Side-chain swaps in a minibinder against YafQ

The target is YafQ from Bacilli, an mRNA interferase, and the sequence used may be one domain of it. The site considered here is mostly helical, with some strand and loop, and mixes lysines with hydrophobic residues.

Target sequence: MLEMKQTTKFKKDLKRLKKRNANLEKLKTVIQMIVEEVPLLEEEYRAHILEPTKDYLDCWECHISGRNSDWLLIYKFYPSQKLVSFIRTGTHSDVF

Starting binder, 82 residues: MDYEELFEAASELFDDEEEYEEGKEIIESMSDEEIKEEMKEFFKDELEEEDLDVDDLNENSFEGLILFSLLIDYLIEKKKNQ

Predicted complex (target, then binder):
């Protein structure tokens, strides 16, 4: 089970989603799977390593509400610390 | 529940220093009882029929911090309209 951290931007993303009345339960489920090191089903979540950018280095991305969902979760592993950091979440336009 | 601690835990959710200062002034001007009553009224419909007590909200709850920061935004706006 990984230790979890959240960035300030991630927390602000959650606030924005709550204002939009998004159902955060789906997001919480995926976060818990990542923290418990339960493999994410590829056909459902499409988890993959993001192309490196100035803002996202060594980050993963997955889709919260199914294959064609525009709801993204961006996260980064720190294996030596057994840690995962949640970086951003929201639509493609929210996070890119 | 220590509302000053909860406020500081939620403080990074504000847009800028001005909003932080306004929120802090409001919380410092209110008694714990006043803050608790505002939270109960603000969360009245959030979870149907479930009592949203201060004890159910803590600094380790993402939903709790988000809801508290939304209450602070509301209180700031309410004060500006008076």
């Amino acid at each position: 089970m990984l230790e979890m951290k959240q960035t300030t931007k991630f927390k602000k993303d959650l606030k924005r989603l709550k204002k939009r009345n998004a159902n955060l339960e789906k997001l919480k489920t995926v976060i818990q799977m990542i923290v418990e090191e339960v493999p994410l089903l590829e056909e459902e979540y499409r988890a993959h390593i993001l192309e490196p950018t100035k803002d996202y280095l060594d980050c993963w991305e997955c889709h919260i509400s199914g294959r064609n969902s525009d709801w993204l979760l961006i996260y980064k592993f720190y294996p030596s610390q057994k840690l995962v950091s949640f970086i951003r979440t929201g639509t493609h336009s929210d996070v890119f | 529940m220590d509302y000053e601690e909860l406020f500081e835990a939620a403080s990074e959710l504000f847009d800028d220093e001005e909003e932080y200062e306004e929120g802090k002034e409001i919380i410092e001007s209110m008694s714990d009882e006043e803050i608790k009553e505002e939270m109960k009224e603000f969360f009245k419909d959030e979870l149907e029929e479930e009592d949203l007590d201060v004890d159910d909200l803590n600094e380790n709850s993402f939903e709790g911090l988000i809801l508290f920061s939304l209450l602070i935004d509301y209180l700031i706006e309410k004060k500006k309209n008076q």

Every structure, contact and effect on binding described here is predicted by computation, not measured. Each design makes swaps in the baseline, the best binder so far. Swaps always refer to the binder, and target residues are labelled as such. The starting binder has no reliable placement on the target.

Design 1, E46->D + F62->T + L70->Q, is predicted to be damaging. It shortens an acid in helix 3 and makes two hydrophobic positions in helix 4 polar. Neither version docks convincingly, so contacts cannot explain the result.

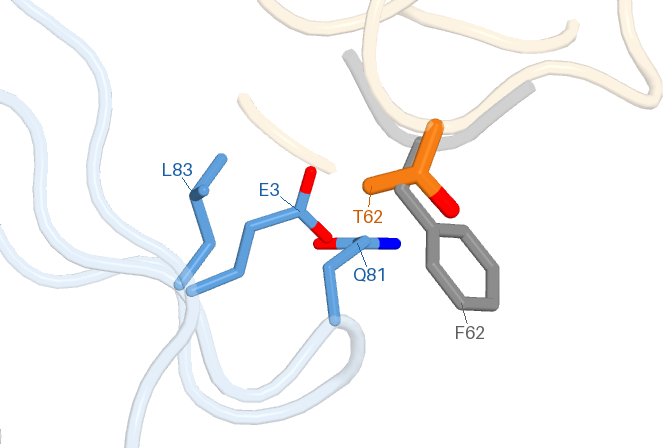
F62->T near target E3, Q81 and L83, with the old binder laid onto the new pose; close-ups show old side chains gray, new ones orange and target residues blue. These views use one predicted model apiece and draw its polar contacts as dashes; the discussion ignores those that don't recur across predictions.

Design 2 tries L13->R + I66->H + D73->L and is expected to hurt. Two hydrophobic side chains become charged or polar, and an acid becomes hydrophobic. There is still no dependable interface to interpret.

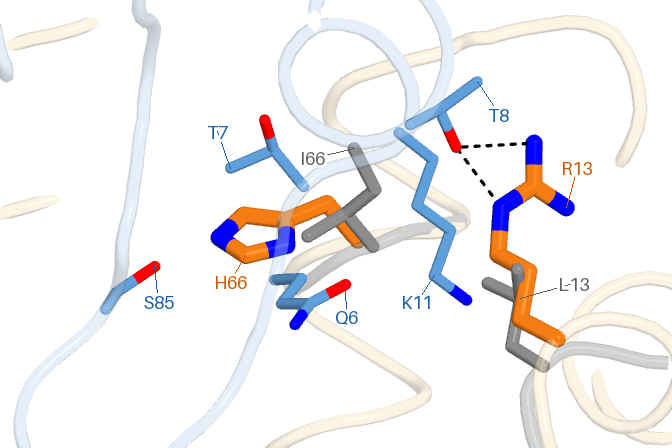
I66->H and L13->R near target Q6, T8 and K11, with the old binder laid onto the new pose.

With E12->D + D15->N + F62->Y + E63->R, design 3 has a weaker modelled interaction. Losing negative charge could be unfavorable against a lysine-rich target, but the placement remains too uncertain to say. The starting binder stays the baseline.

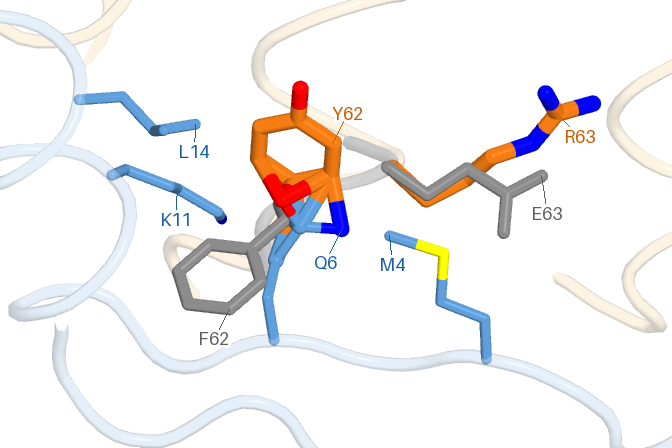
F62->Y and E63->R near target M4, Q6, K11 and L14, with the old binder laid onto the new pose.

Design 4, L47->F + I66->V + L70->V, is predicted to be advantageous and becomes the baseline. A defined pose appears: binder F47 in helix 3 rests against target K18 and N21, while in helix 4, V66 meets target K11, L14 and K15, and V70 meets target K18 and K19. Lysine has a long hydrocarbon stem beneath its charged tip, so it can partner hydrophobic groups. The smaller valines may let the helix sit closer, though no swap can be credited alone.

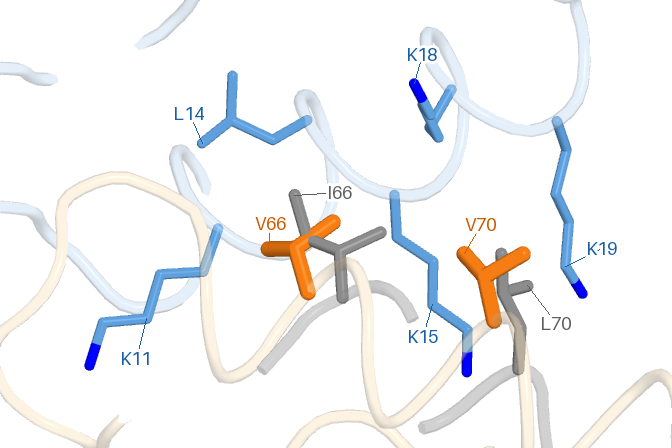
I66->V and L70->V beside target K11, L14, K15, K18 and K19.

In design 5, F62->W is predicted to be tolerated, with about the same result as the baseline, and is not kept. Binder F62 touches target L14, L27, K28 and I31 and has a backbone hydrogen bond to target Q6, whereas the larger tryptophan lies against target Q6 and L14. Salt bridges form from binder E46 and E50 to target K18 and K28, respectively, perhaps offsetting the lost packing.

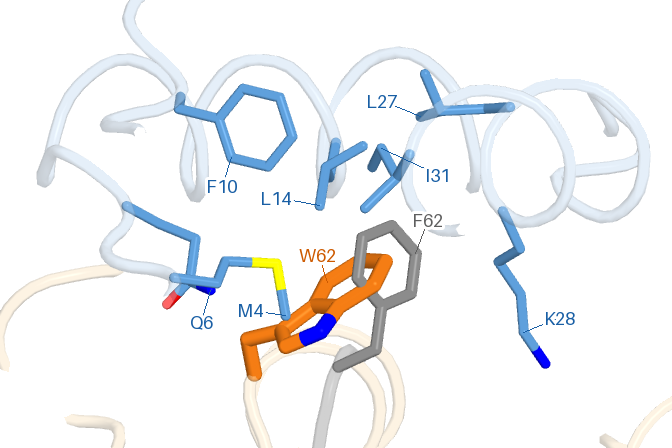
F62->W among target Q6, L14, L27, K28 and I31.

Design 6 combines L13->Y + E48->D + F62->W + E63->I, and the modelled interaction gets stronger. Binder W62 now covers target Q6, L14, L27, K28 and I31, a largely hydrophobic patch suited to a broad ring. Binder I63 gives up the glutamate's salt bridge to target K28 but still leans on that residue. Binder Y13 keeps the leucine's contacts with target K11 and K15, though not K12, and position 48 has no lasting contact before or after. All four swaps carry forward, their separate shares unknown.

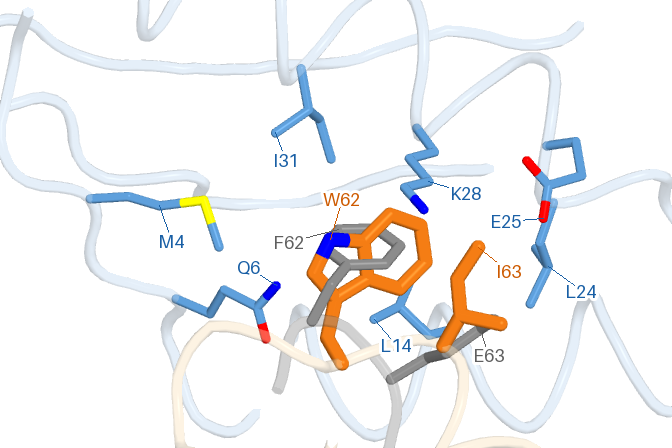
F62->W and E63->I near target Q6, L14, L24, E25, K28 and I31.

Design 7, Y13->R, is expected to hurt badly. The tyrosine lies against target K11 and has a backbone hydrogen bond to target K15; with arginine, the binder has no settled pose. A positive charge probably sits poorly among these lysines, and losing the ring may add to the cost.

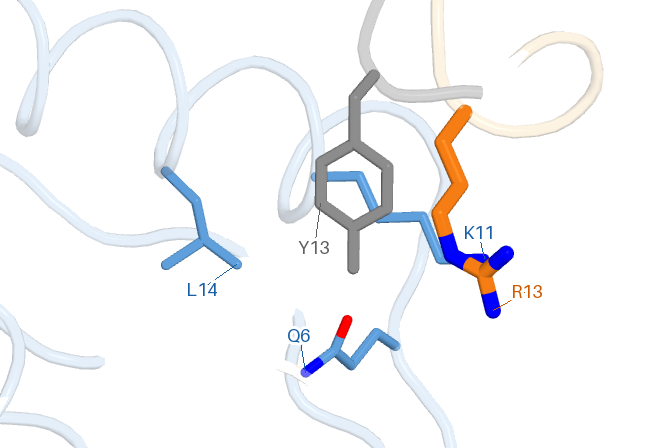
Y13->R near target Q6, K11 and L14, with the variant laid onto the baseline pose.

For design 8, E4->K + M39->F + W62->F + I63->E, the modelled interaction gets weaker. The smaller ring at binder position 62 retains only target L14 and K28. Binder position 63 stops packing against target K28 and brings an acid close to target E25, suggesting repulsion. Binder positions 4 and 39 make no persistent target contact, but cannot be ruled out as contributors.

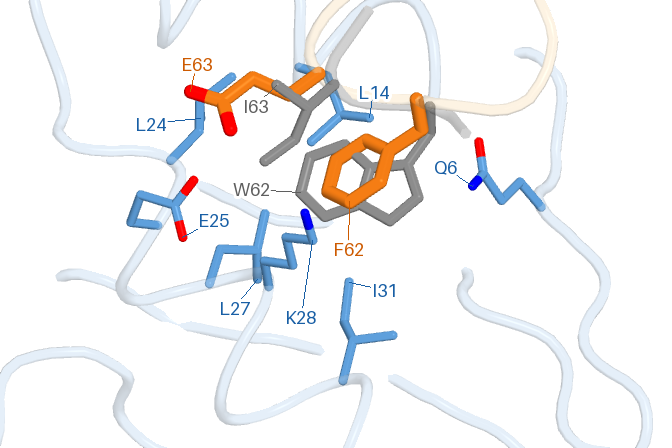
W62->F and I63->E near target L14, E25, L27, K28 and I31.

The swap in design 9, S69->Q, is predicted to be very damaging. The small serine fits against target K15, and glutamine leaves the docking uncertain. There may be too little room here for a longer side chain.

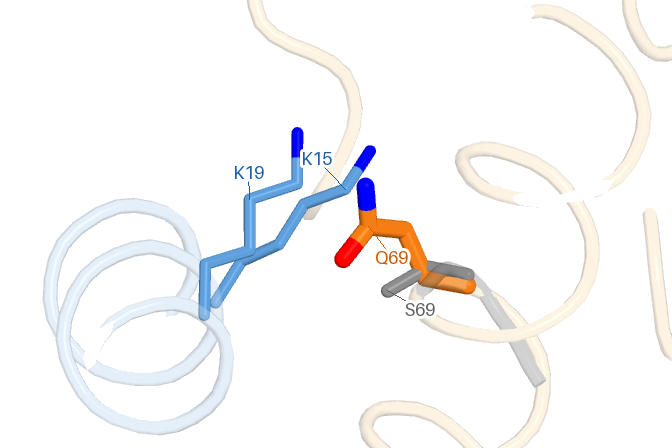
S69->Q beside target K15 and K19, with the variant laid onto the baseline pose.

Design 10 makes E41->K, which is expected to help and joins the baseline. Neither side chain at this helix 3 position stays in contact with the target. Elsewhere, binder Y13 loses its backbone hydrogen bond to target K15, and binder W62 leaves target Q6. These changes do not explain the gain.

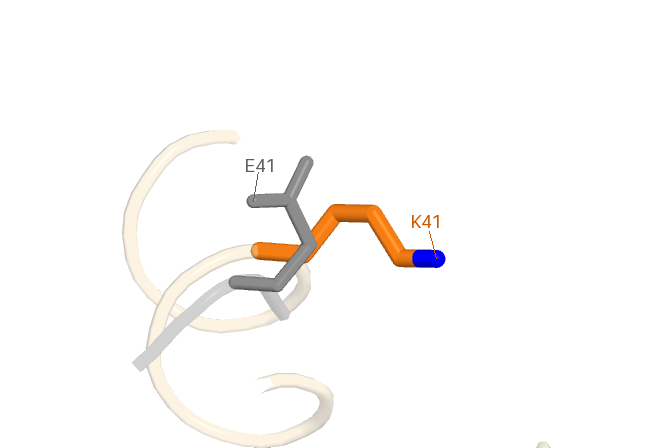
E41->K, with no target residue close enough to draw.

Design 11, E12->D + W62->F + I63->E + V70->A, makes the modelled interaction much weaker. In the baseline, binder E12 forms a salt bridge with target K11, and binder I63 nestles against target L24, E25 and K28. The swaps shorten that acid, put a charge at position 63 and shrink two other packing side chains. No reliable pose survives, possibly through their combined effect.

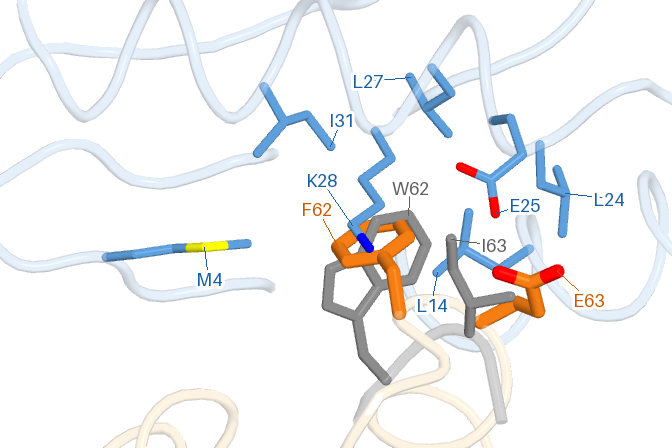
W62->F and I63->E among target L14, L24, E25, L27, K28 and I31.

In design 12, I63->E alone is predicted to be highly damaging. The glutamate finds a salt bridge with target K18, but the isoleucine's packing against target L24, E25 and K28 is gone. This isolates position 63 and suggests that hydrophobic fit is worth more there than a new charge pair.

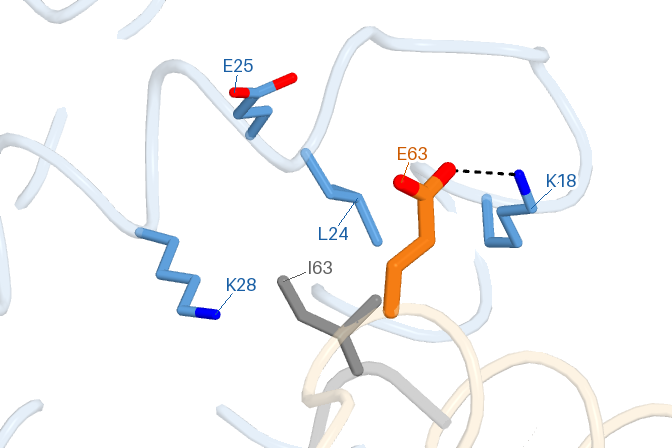
I63->E with target K18, L24, E25 and K28.

Design 13 brings E12->N + Y13->E + I63->E + V66->I and is expected to hurt severely. It removes the charge that pairs with target K11 and the tyrosine that hydrogen-bonds to target Q6, and enlarges the valine lodged against target L14, K18 and L24. The pose becomes uncertain. Since I63->E is costly by itself, the other swaps cannot be judged individually.

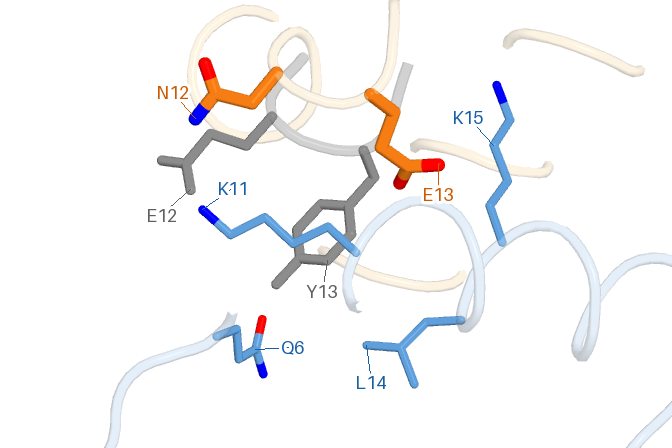
Y13->E and E12->N near target Q6, K11, L14 and K15, with the variant laid onto the baseline pose.

With L52->I in design 14, the modelled interaction gets far weaker. This loop position has no regular target contact in either form, yet binder V66 loses touch with target L24. Isoleucine branches nearer the backbone than leucine and might reshape the loop, but the contacts explain little of so large an effect.

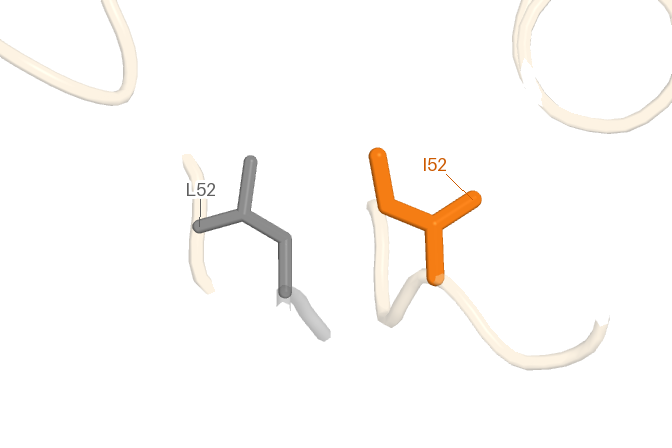
L52->I, with the old binder laid onto the new pose and no target residue near enough to draw.

Design 15, D73->A, is predicted to be strongly damaging. The aspartate in helix 4 forms salt bridges with target K15 and K19. Alanine can make neither, and the binder loses its defined placement, which suggests that this acid is an anchor.

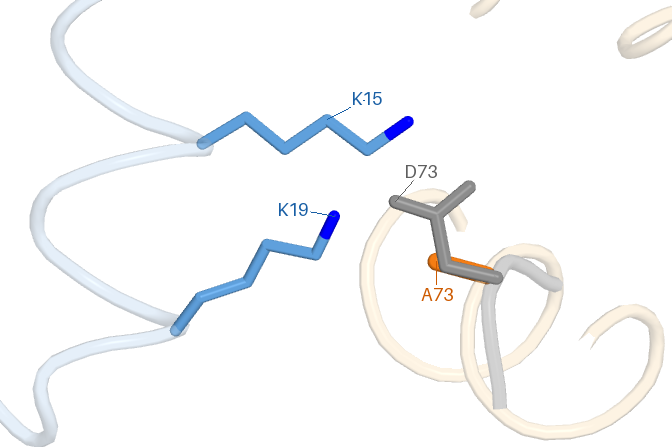
D73->A beside target K15 and K19, with the variant laid onto the baseline pose.

Design 16 uses L6->I + Y13->E + I63->E and is expected to hurt a great deal. Binder L6 has no stable target contact, but the other swaps remove the ring beside target Q6 and K11 and the packing near target L24. No trustworthy pose remains, and I63->E again obscures the roles of its companions.

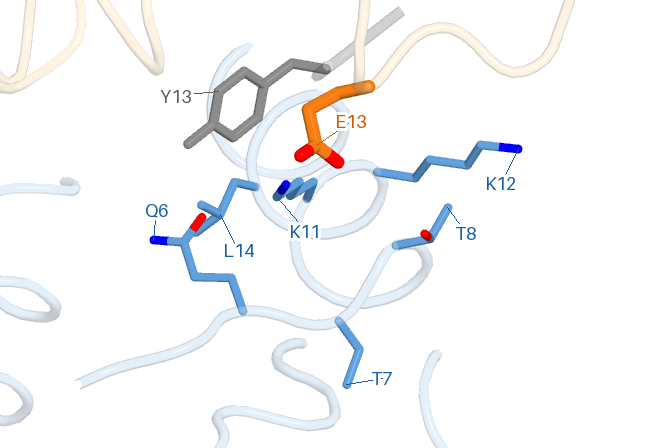
Y13->E near target Q6, K11, K12 and L14, with the variant laid onto the baseline pose.

For design 17, E12->Q + V66->L + V70->W, the modelled interaction weakens sharply. Glutamine cannot keep the salt bridge to target K11, and bulkier residues replace the valines facing target L14, K18, K19 and L24. Crowding, lost charge or both could explain why the docking becomes unreliable.

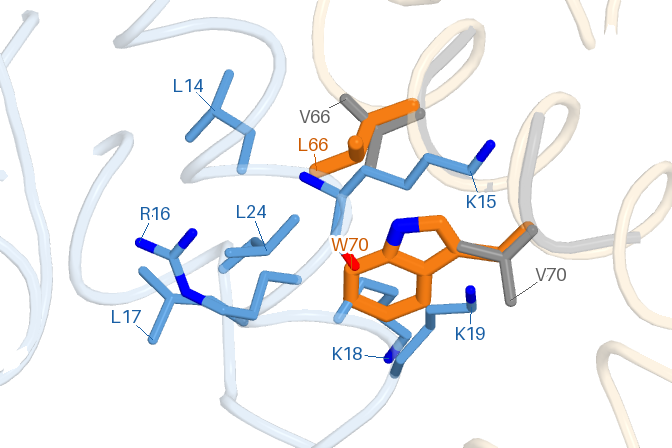
V70->W and V66->L near target L14, K18, K19 and L24, with the variant laid onto the baseline pose.

Design 18, G64->S, is predicted to be advantageous and is kept. Neither residue holds a target contact. Binder Y13 regains its backbone hydrogen bond to target K15, and binder F47 picks up target N21. Binder D15 trades a backbone hydrogen bond to target K12 for a salt bridge with target K15. Replacing a flexible glycine may steady helix 4 and so act indirectly.

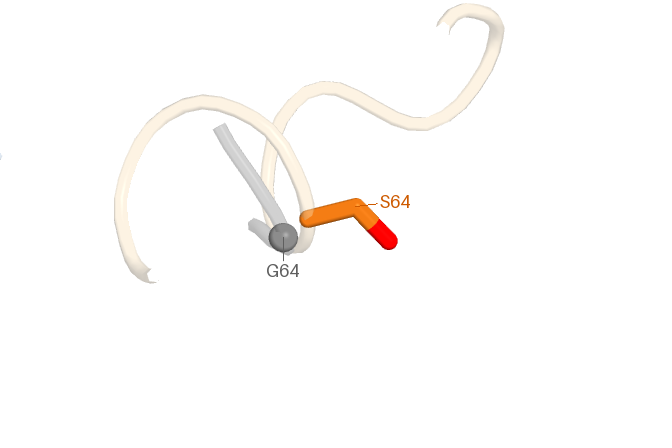
G64->S, with no target residue within drawing range.

In design 19, E49->W is expected to hurt. The loop glutamate forms a salt bridge with target K18, whereas tryptophan only rests against it. Charge pairing appears to suit this position better than extra bulk.

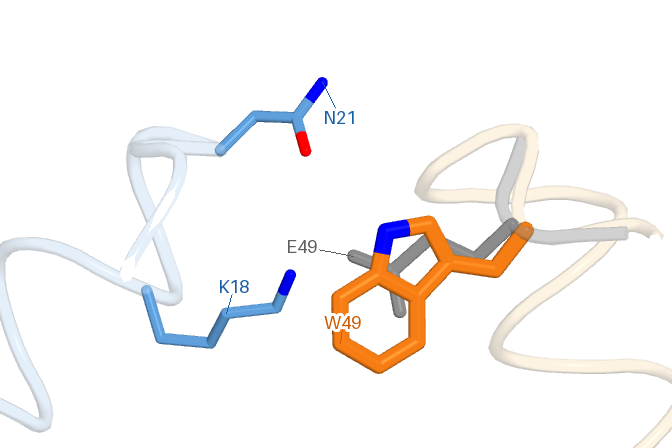
E49->W beside target K18 and N21.

The best binder overall is design 18, with a confidently modelled interface and a predicted interaction far stronger than at the start. It carries L13->Y + E41->K + L47->F + E48->D + F62->W + E63->I + G64->S + I66->V + L70->V.

Final sequence: MDYEELFEAASEYFDDEEEYEEGKEIIESMSDEEIKEEMKKFFKDEFDEEDLDVDDLNENSWISLVLFSVLIDYLIEKKKNQ

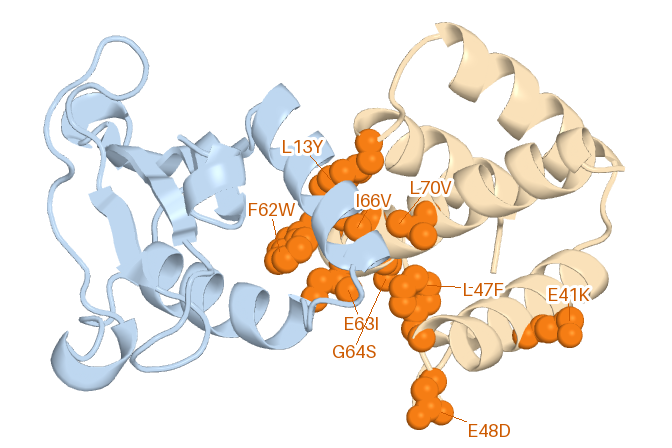
The whole final complex, with the target pale blue, the binder pale orange and side chains that differ from the start as orange spheres.

The predictions favor an interface built on binder helix 4. They call for an aromatic ring at position 62 over target M4, L14, L27 and I31, although tryptophan alone shows no edge over phenylalanine, and a hydrophobic I63 against target L24, E25 and K28. Compact V66, S69 and V70 continue that binder face, while binder Y13 and F47 lay rings against target lysines. The valines and F47 are supported only by grouped swaps.

Around this packing, the predictions favor acids facing target lysines: binder D73 with K15 and K19, and binder E49 with K18, both backed by single swaps. Binder E12 also pairs with target K11, and binder D15 and E19 with target K15. Away from the interface, they favor keeping binder K41, L52 and S64. The binder changes to avoid are glutamate at 63, arginine at 13, glutamine at 69, isoleucine at 52, loss of the acid at 49 or 73 and, less certainly, added bulk at 66 and 70.